# Nanobody design against Tateyamaria flavodoxin

The nanobody covers a patch of flavodoxin from Tateyamaria made of a short strand, two helical stretches and nearby loops, where hydrophobic side chains lie among acidic ones. Every structure and binding effect described here is computed rather than measured.

Target sequence: MPITPRPAIFCFSKTGHSRRVADAFACRTGADIVQIEVERYRFPLLWIARAIWDVGRKAAPPLLTGNIVPAQRPWIVAAGPVWANEPAPPLRSVLAGLATLEAPVGVLLTCGRSKEQSNSFATCETVLGRPLAACVSIPNDIEDTEDMDVLLSAFASAMTGRSSLGAA

Starting nanobody: EVQLQESGGGLVQAGGSLRLSCAASGSLFSLNAMGWYRQAPGKQREVVAVIDPGGNTHYVDSVKGRFTISRDNAKNTVYLQMNSLKPEDTAVYYCNVVIFRRGVKAEWGKGTLVTVSS

Here is the predicted structure of the unmutated complex.
């Protein structure tokens, strides 16, 4: 019997924060995680300079994992950190690759402290070329707390739309 | 820009009830998930309950079964019904946008103080 495709999370994480949050979200939703890697950021210390340069240029660096997204995903989430009030450059690359698909796209950002992220979300929508289905930010200091759990549950509900026809 | 005004707090004995209201203005309120947060003295602000645009609700374990979040999209208002209040529920309560659709910007309001005496 054919099985419907699972949702997908395309995750870029350099320090582990975004990956831990993406793992928690995947557990809630059954989504597949695709780890995004960028050659430009693999070398110790040098990656910092390259990241600063790429942020300033609003770059979308090439991805090592390729850019193929399965055709039949019910939704897709791009997950990654905020750097300097912008989505990290590899998220630009992911979102640009998703622009050609019709699946709903959400964004899950991690950040150093609780603050408003409308600029980063607006940038993500601009790169995607259409409205995000939903977006949320998770500050690093609430990782592995009930706060994170509640926010991820709400985000999952927003991405699934109405999954609860059989809500009992 | 969304402006938020919380009300309904007060002093209540343990076991009592309160209903908080949060009026939002100038916003795409109906498109966003809204939440209640609280901040006890000396602690970080924490989420308590979230309600999405479709009415689905999410709660932290410490308030499940006691608190009910609801919304009235026609009035741009979010409510928090708090029953069986405990002293550990004492905090300043705030509302805000939790899950964003479109670049909505919202500043924190002044909050509303809830004090639960033992």
């Amino acid at each position: 019997m054919p099985i419907t495709p699972r949702p997908a999370i395309f995750c870029f994480s350099k320090t582990g924060h975004s990956r831990r949050v993406a793992d928690a979200f995947a557990c809630r939703t059954g989504a597949d995680i695709v780890q995004i890697e960028v050659e430009r950021y693999r070398f110790p210390l040098l990656w910092i300079a390259r990241a600063i340069w790429d942020v300033g240029r609003k770059a979308a660096p090439p991805l090592l994992t390729g850019n193929i997204v399965p055709a039949q995903r019910p939704w897709i989430v791009a997950a990654g950190p905020v750097w300097a009030n912008e989505p990290a450059p590899p998220l630009r690359s992911v979102l640009a690759g998703l622009a050609t698909l019709e699946a709903p796209v959400g964004v899950l950002l991690t950040c150093g402290r609780s603050k408003e992220q409308s600029n980063s979300f607006a940038t993500c929508e601009t790169v995607l070329g259409r409205p995000l289905a939903a977006c949320v930010s998770i500050p690093n200091d609430i990782e592995d707390t009930e706060d994170m759990d509640v926010l991820l549950s709400a985000f999952a509900s927003a991405m699934t739309g109405r999954s609860s026809l059989g809500a009992a | 820009e969304v402006q938020l005004q919380e009300s309904g707090g007060g002093l209540v004995q343990a076991g009592g009830s309160l209903r908080l209201s949060c009026a939002a203005s100038g916003s795409l309120f109906s498109l966003n998930a809204m939440g209640w947060y609280r901040q006890a003295p000396g602690k970080q602000r924490e989420v308590v309950a979230v309600i999405d645009p479709g009415g689905n609700t999410h709660y932290v374990d410490s308030v499940k079964g006691r608190f009910t979040i609801s919304r009235d999209n026609a009035k741009n208002t979010v409510y928090l019904q708090m029953n069986s209040l405990k002293p550990e529920d004492t905090a300043v309560y705030y509302c805000n946008v939790v899950i964003f659709r479109r670049g909505v910007k919202a500043e924190w309001g002044k909050g509303t103080l809830v004090t639960v005496s033992s």

Numbering is sequential along each chain, with no antibody scheme, and mutations are always in the nanobody. At the start, CDR3 pairs backbone to backbone with the target's strand at Cys135. CDR2 and the framework rest against the target's helical stretch from Glu146 to Ser157.

## Trial 1: Positions 98 to 101

Modeling suggests that, upon changing Val98 to Phe, Ile99 to Phe, Phe100 to Val and Arg101 to Lys, the binder loses much of its affinity. No reliable pose emerges. Originally, Ile99 packs against the target's Val136, Ala154 and Phe155, and Phe100 against its Phe121. Two new rings may crowd the strand while valine covers less of Phe121, but the four effects cannot be separated.

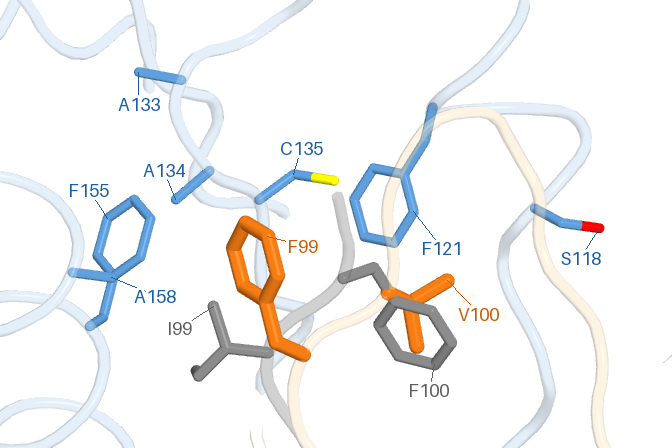
Ile99 to Phe and Phe100 to Val, laid onto the earlier pose, with old side chains gray, new ones orange and target residues, including Phe121, Cys135 and Phe155, blue. Each close-up shows one of several predicted models, with close polar atoms joined by dashes; a bond that most other predictions lack is treated as absent in the text.

## Trial 2: Positions 50, 58, 99 and 100

With Val50 to Thr, His58 to Ser, Ile99 to Leu and Phe100 to His, the binder is expected to bind far less tightly. Its placement becomes uncertain. In CDR2, Val50 had rested on the target's Val150 and Ala154, and His58 had hydrogen-bonded to its Ser157. Smaller or more polar replacements may jointly weaken the packing.

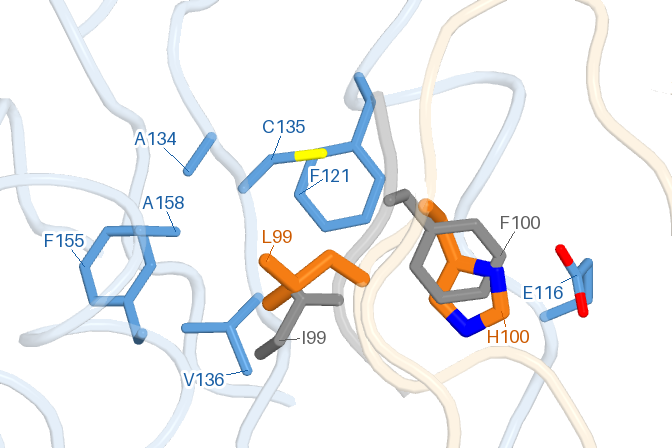
Ile99 to Leu and Phe100 to His, with the target's Phe121, Val136 and Phe155.

## Trial 3: Positions 99, 100, 103 and 105

Carrying Ile99 to Leu, Phe100 to Arg, Gly103 to Ile and Lys105 to Thr, the binder forms a stronger predicted interaction than the starting design. Arg100 keeps the Phe121 contact and strand pairing while adding a salt bridge to the target's Glu116. Where glycine made no lasting contact, Ile103 lies against the target's Ser118, Phe121 and Glu125. Thr105 packs against Glu116 and hydrogen-bonds to Ser118, both of which lysine only grazed.

These gains seem to outweigh two lost contacts with the target, from position 99 to Val136 and from Arg101 to Ala133. All four mutations carry forward and share the credit.

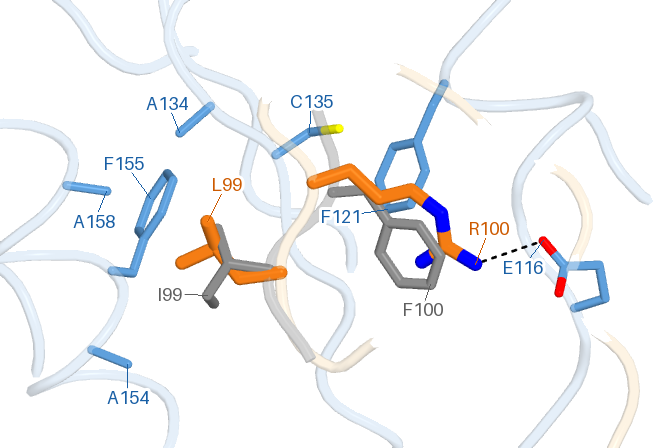
Ile99 to Leu and Phe100 to Arg, with the target's Glu116, Phe121 and Phe155.

## Trial 4: Positions 50, 53, 99 and 103

What changing Val50 to Gly, Pro53 to Gly, Leu99 to Ala and Ile103 to Gln does, basically, is sharply reduce predicted binding. No dependable complex results. The changes strip hydrophobic bulk from three packing positions, and the two glycines may also loosen CDR2.

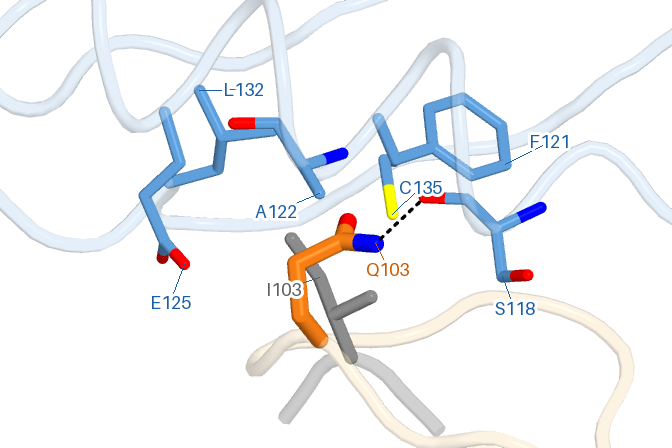
Ile103 to Gln, with the target's Ser118, Phe121 and Glu125.

## Trial 5: Positions 54, 59, 101 and 103

Modeling suggests that, upon changing Gly54 to Arg, Tyr59 to Arg, Arg101 to Ser and Ile103 to Ala, the binder loses a great deal of affinity. Its pose is unresolved. The two CDR2 positions had little or no target contact. Serine probably cannot reach the target's Ala158 backbone as Arg101 does, and alanine would cover less of its Phe121, though neither is isolated as the cause.

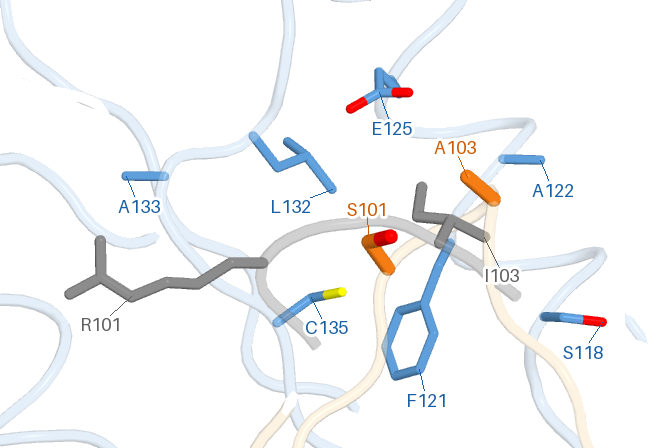
Arg101 to Ser and Ile103 to Ala, laid onto the earlier pose, with the target's Phe121, Glu125 and Ala133.

## Trial 6: Positions 98 and 99

With Val98 to Ile and Leu99 to Pro, the binder is expected to bind much less tightly. It finds no convincing pose. Val98 had packed against the target's Leu151, and Leu99 against its Ala154 and Phe155. Proline may distort the backbone just before the strand pairing, although the bulkier Ile98 could also contribute.

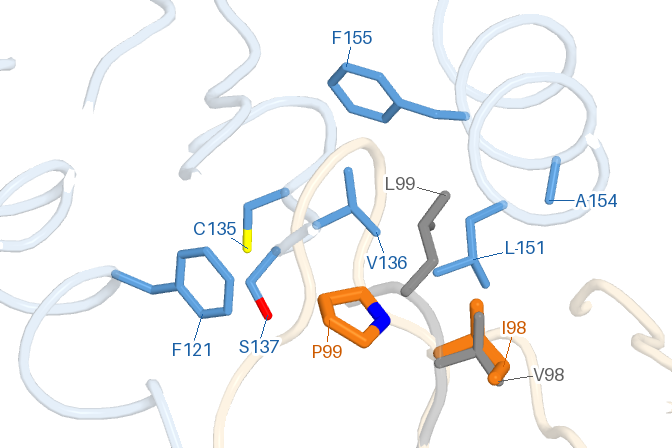
Leu99 to Pro and Val98 to Ile, laid onto the earlier pose, with the target's Val136, Leu151 and Phe155.

## Trial 7: Position 103

Carrying Ile103 to Asp, the binder forms a far weaker predicted interaction than the best design so far. It cannot be placed reliably. Aspartate would put a negative charge against the target's Phe121 and beside its Glu125, plausibly trading hydrophobic packing for repulsion.

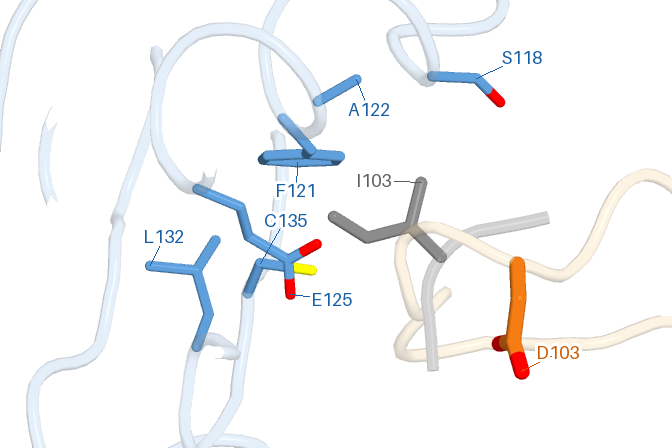
Ile103 to Asp, with the target's Ser118, Phe121 and Glu125.

## Trial 8: Position 106

What Ala106 to Tyr does, basically, is cut predicted binding severely. The model settles on no clear pose. Ala106 had made a backbone hydrogen bond to the target's Glu116, and a large ring may prevent that close approach.

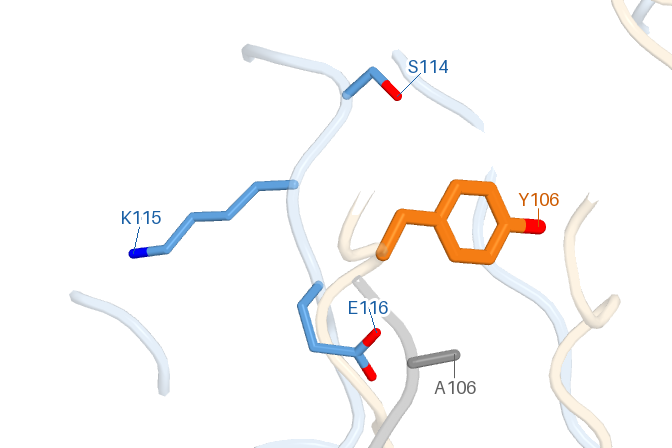
Ala106 to Tyr, laid onto the earlier pose, with the target's Ser114, Lys115 and Glu116.

## Trial 9: Position 58

Modeling suggests that, upon changing His58 to Asp, the binder loses much of its affinity. No trustworthy pose remains. Histidine had lain against the target's Ser153 and Ala154. Aspartate offers less packing surface and brings negative charge to an already acidic helix.

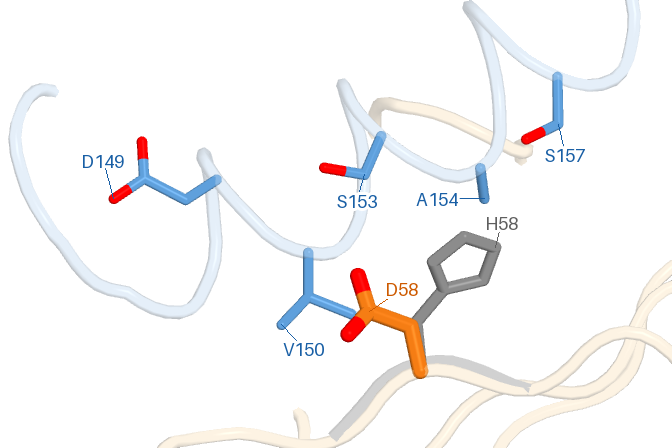
His58 to Asp, laid onto the earlier pose, with the target's Asp149, Ser153 and Ala154.

## Trial 10: Position 56

With Asn56 to Ser, the binder is expected to bind far less tightly. Its position on the target becomes unclear. Asn56 has no persistent target contact, so the contacts do not explain this result.

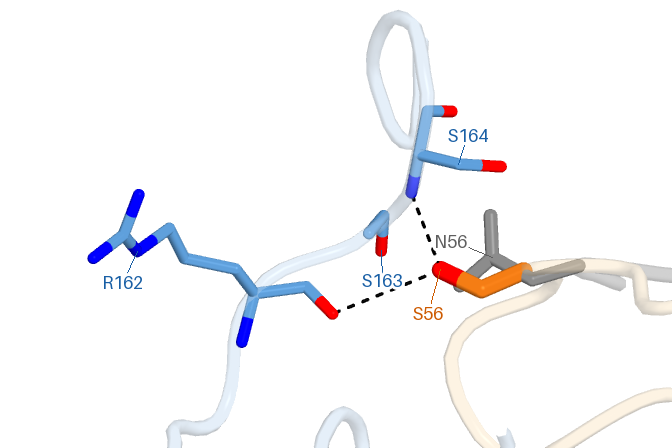
Asn56 to Ser, with the target's Arg162, Ser163 and Ser164.

## Trial 11: Positions 50 and 104

Carrying Val50 to Ala and Val104 to Gln, the binder forms a weaker predicted interaction than the best design so far. Ala50 only brushes the target's Val150, whereas valine packed against it and Ala154. Gln104 gains a backbone hydrogen bond to the target's Ser118, but Thr105 loses its contacts with Ser118 and Glu116. New packing by Arg101 against the target's Ala133 and Leu165 apparently does not compensate.

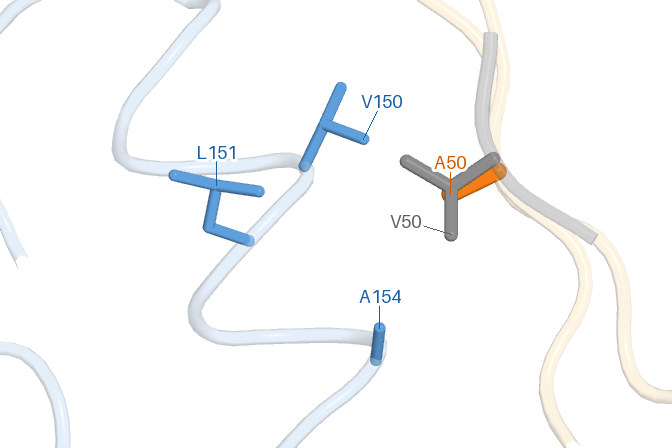
Val50 to Ala, with the target's Val150, Leu151 and Ala154.

## Trial 12: Position 101

What Arg101 to Phe does, basically, is greatly boost predicted binding. Arginine's hydrogen bond to the target's Ala158 backbone gives way to ring packing against its Ala134, Ala158 and Arg162. The ring probably suits the small nonpolar alanines, and it removes a positive charge near Arg162. The gain comes even though Val98 stops packing against the target's Leu151, and Arg100 against its Cys135. Phe101 carries forward.

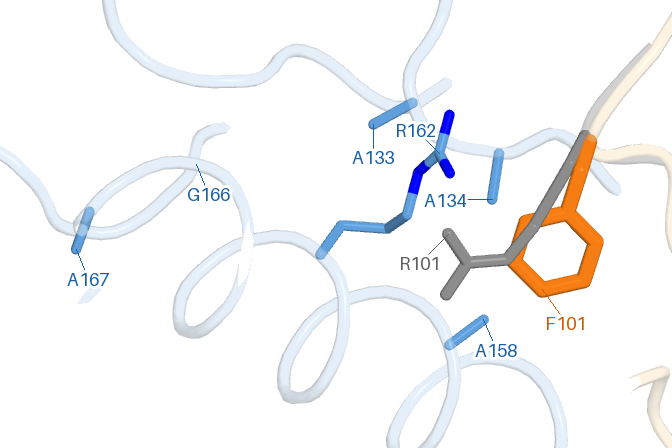
Arg101 to Phe, with the target's Ala134, Ala158 and Arg162.

## Trial 13: Position 59

Modeling suggests that, upon changing Tyr59 to Thr, the binder suffers a large loss of affinity. No firm pose is found. Tyr59 only skims the target's Val150, so direct contacts offer little explanation.

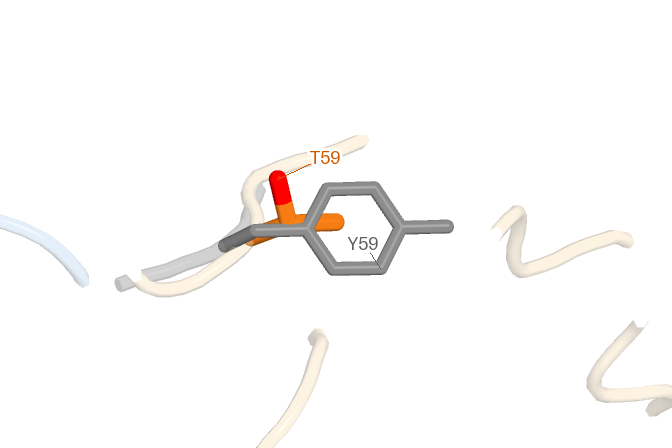
Tyr59 to Thr, with no target residue close enough to be drawn.

## Trial 14: Positions 58, 103, 104 and 106

With His58 to Phe, Ile103 to Gly, Val104 to Ile and Ala106 to Gly, the binder is expected to bind much less tightly. Its docking is uncertain. The glycines remove the side chain covering the target's Phe121 and may loosen CDR3 near its Glu116. The effect of a phenyl ring beside the target's Ser153 cannot be judged separately.

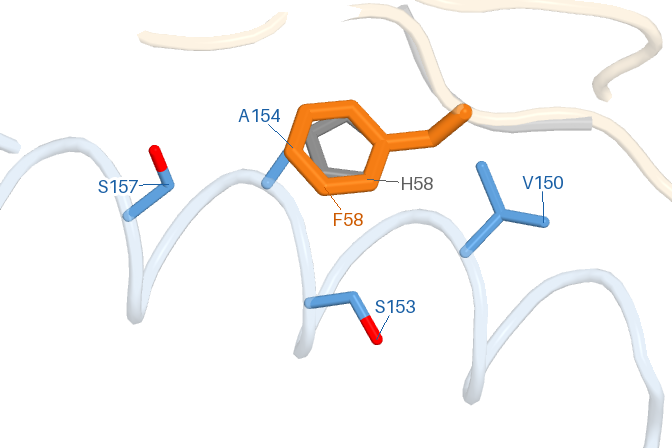
His58 to Phe, with the target's Ser153, Ala154 and Ser157.

## Trial 15: Positions 59 and 99

Carrying Tyr59 to Ile and Leu99 to Val, the binder forms a stronger predicted interaction than the best design so far. Ile59 still only grazes the target's Val150, and Val99 meets its Val136, Ala154 and Phe155, as leucine had in the preceding best design.

The contact changes are elsewhere. The binder's Val47 and Val98 now pack against the target's Leu151, and Arg100 regains Cys135, while Phe101 loses Ala134. The smaller valine may let the surfaces settle closer, but neither mutation is tested alone. Both carry forward.

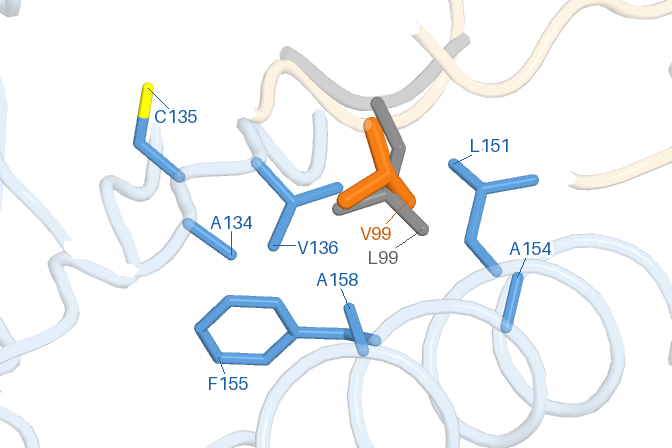
Leu99 to Val, with the target's Val136, Leu151, Ala154 and Phe155.

## Trial 16: Position 103

What Ile103 to Gly does, basically, is reduce predicted binding heavily. Packing against the target's Ser118, Phe121 and Glu125 is replaced by a backbone hydrogen bond to Glu125. Contacts shift elsewhere too: the binder's His58 and Thr105 gain some packing, but Phe101 loses the target's Ala158, Thr105 its Glu116 and Val47 a hydrogen bond to its Asp147. Isoleucine appears to help seat the whole interface.

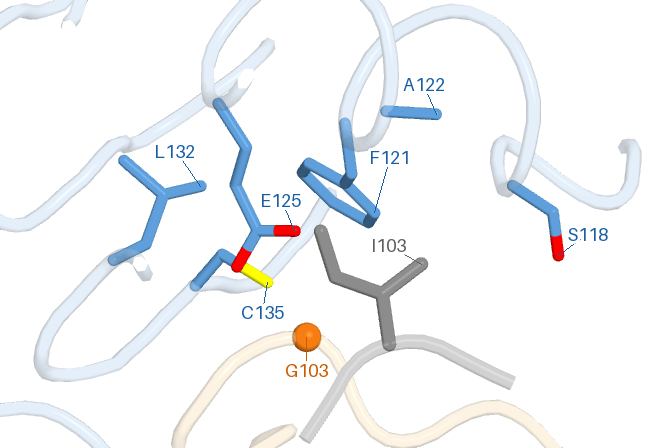
Ile103 to Gly, with the target's Ser118, Phe121 and Glu125.

## Trial 17: Position 100

Modeling suggests that, upon changing Arg100 to Ser, the binder loses much of its affinity. No credible pose remains. Serine is probably too short to cover the target's Phe121, as arginine and the original phenylalanine both do, and it cannot form the salt bridge to Glu116.

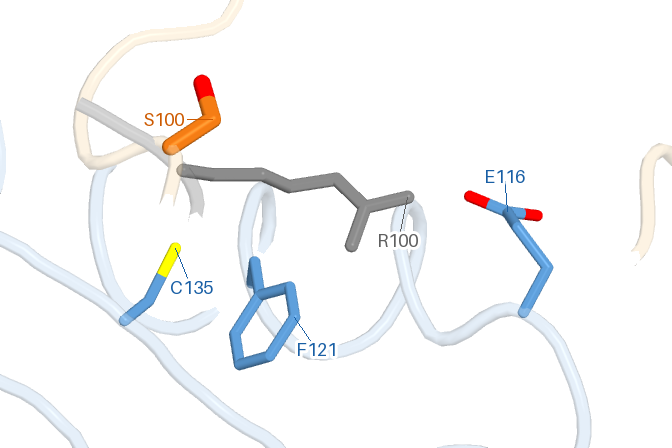
Arg100 to Ser, with the target's Glu116, Phe121 and Cys135.

## What the target wants from a binder

The best design overall comes from trial 15 and is predicted to bind far more strongly than the start, with a confidently modeled interface. Its new residues are Ile59, Val99, Arg100, Phe101, Ile103 and Thr105.

Final nanobody: EVQLQESGGGLVQAGGSLRLSCAASGSLFSLNAMGWYRQAPGKQREVVAVIDPGGNTHIVDSVKGRFTISRDNAKNTVYLQMNSLKPEDTAVYYCNVVVRFRIVTAEWGKGTLVTVSS

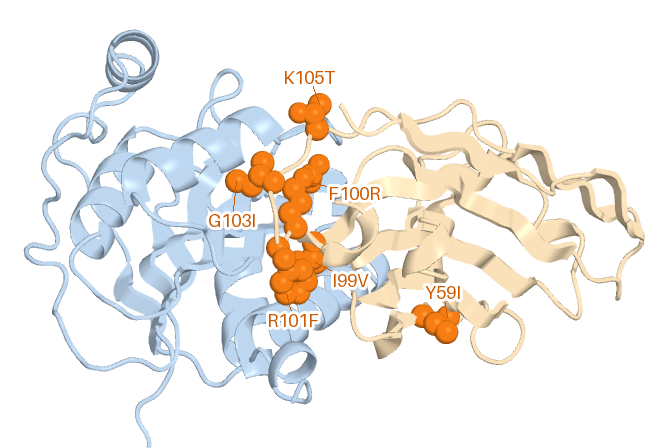
The final complex, with the target pale blue, the binder pale orange and side chains that differ from the start as orange spheres.

The predictions favor a CDR3 paired with the target's strand at Cys135, with hydrophobic packing on either side. Binder position 99 suits a branched aliphatic residue against the target's Val136, Ala154 and Phe155, and position 101 an aromatic ring near its Ala158. The target's Phe121 is best covered by isoleucine at 103 and a long side chain at 100, where arginine also reaches Glu116. Small residues at 105 and 106 suit the hydrogen bonds to the target's Ser118 and Glu116.

Along the target's acidic helix, the predictions favor keeping the binder's Val50 and His58, while its untested Val47, Val60 and Asp61 supply framework contacts. They disfavor aspartate at 58 or 103, shrinking the side chains at 100 or 103, and a bulky ring at 106. Binder positions 56 and 59 also call for care, since single changes there can undo the modeled complex despite little direct contact.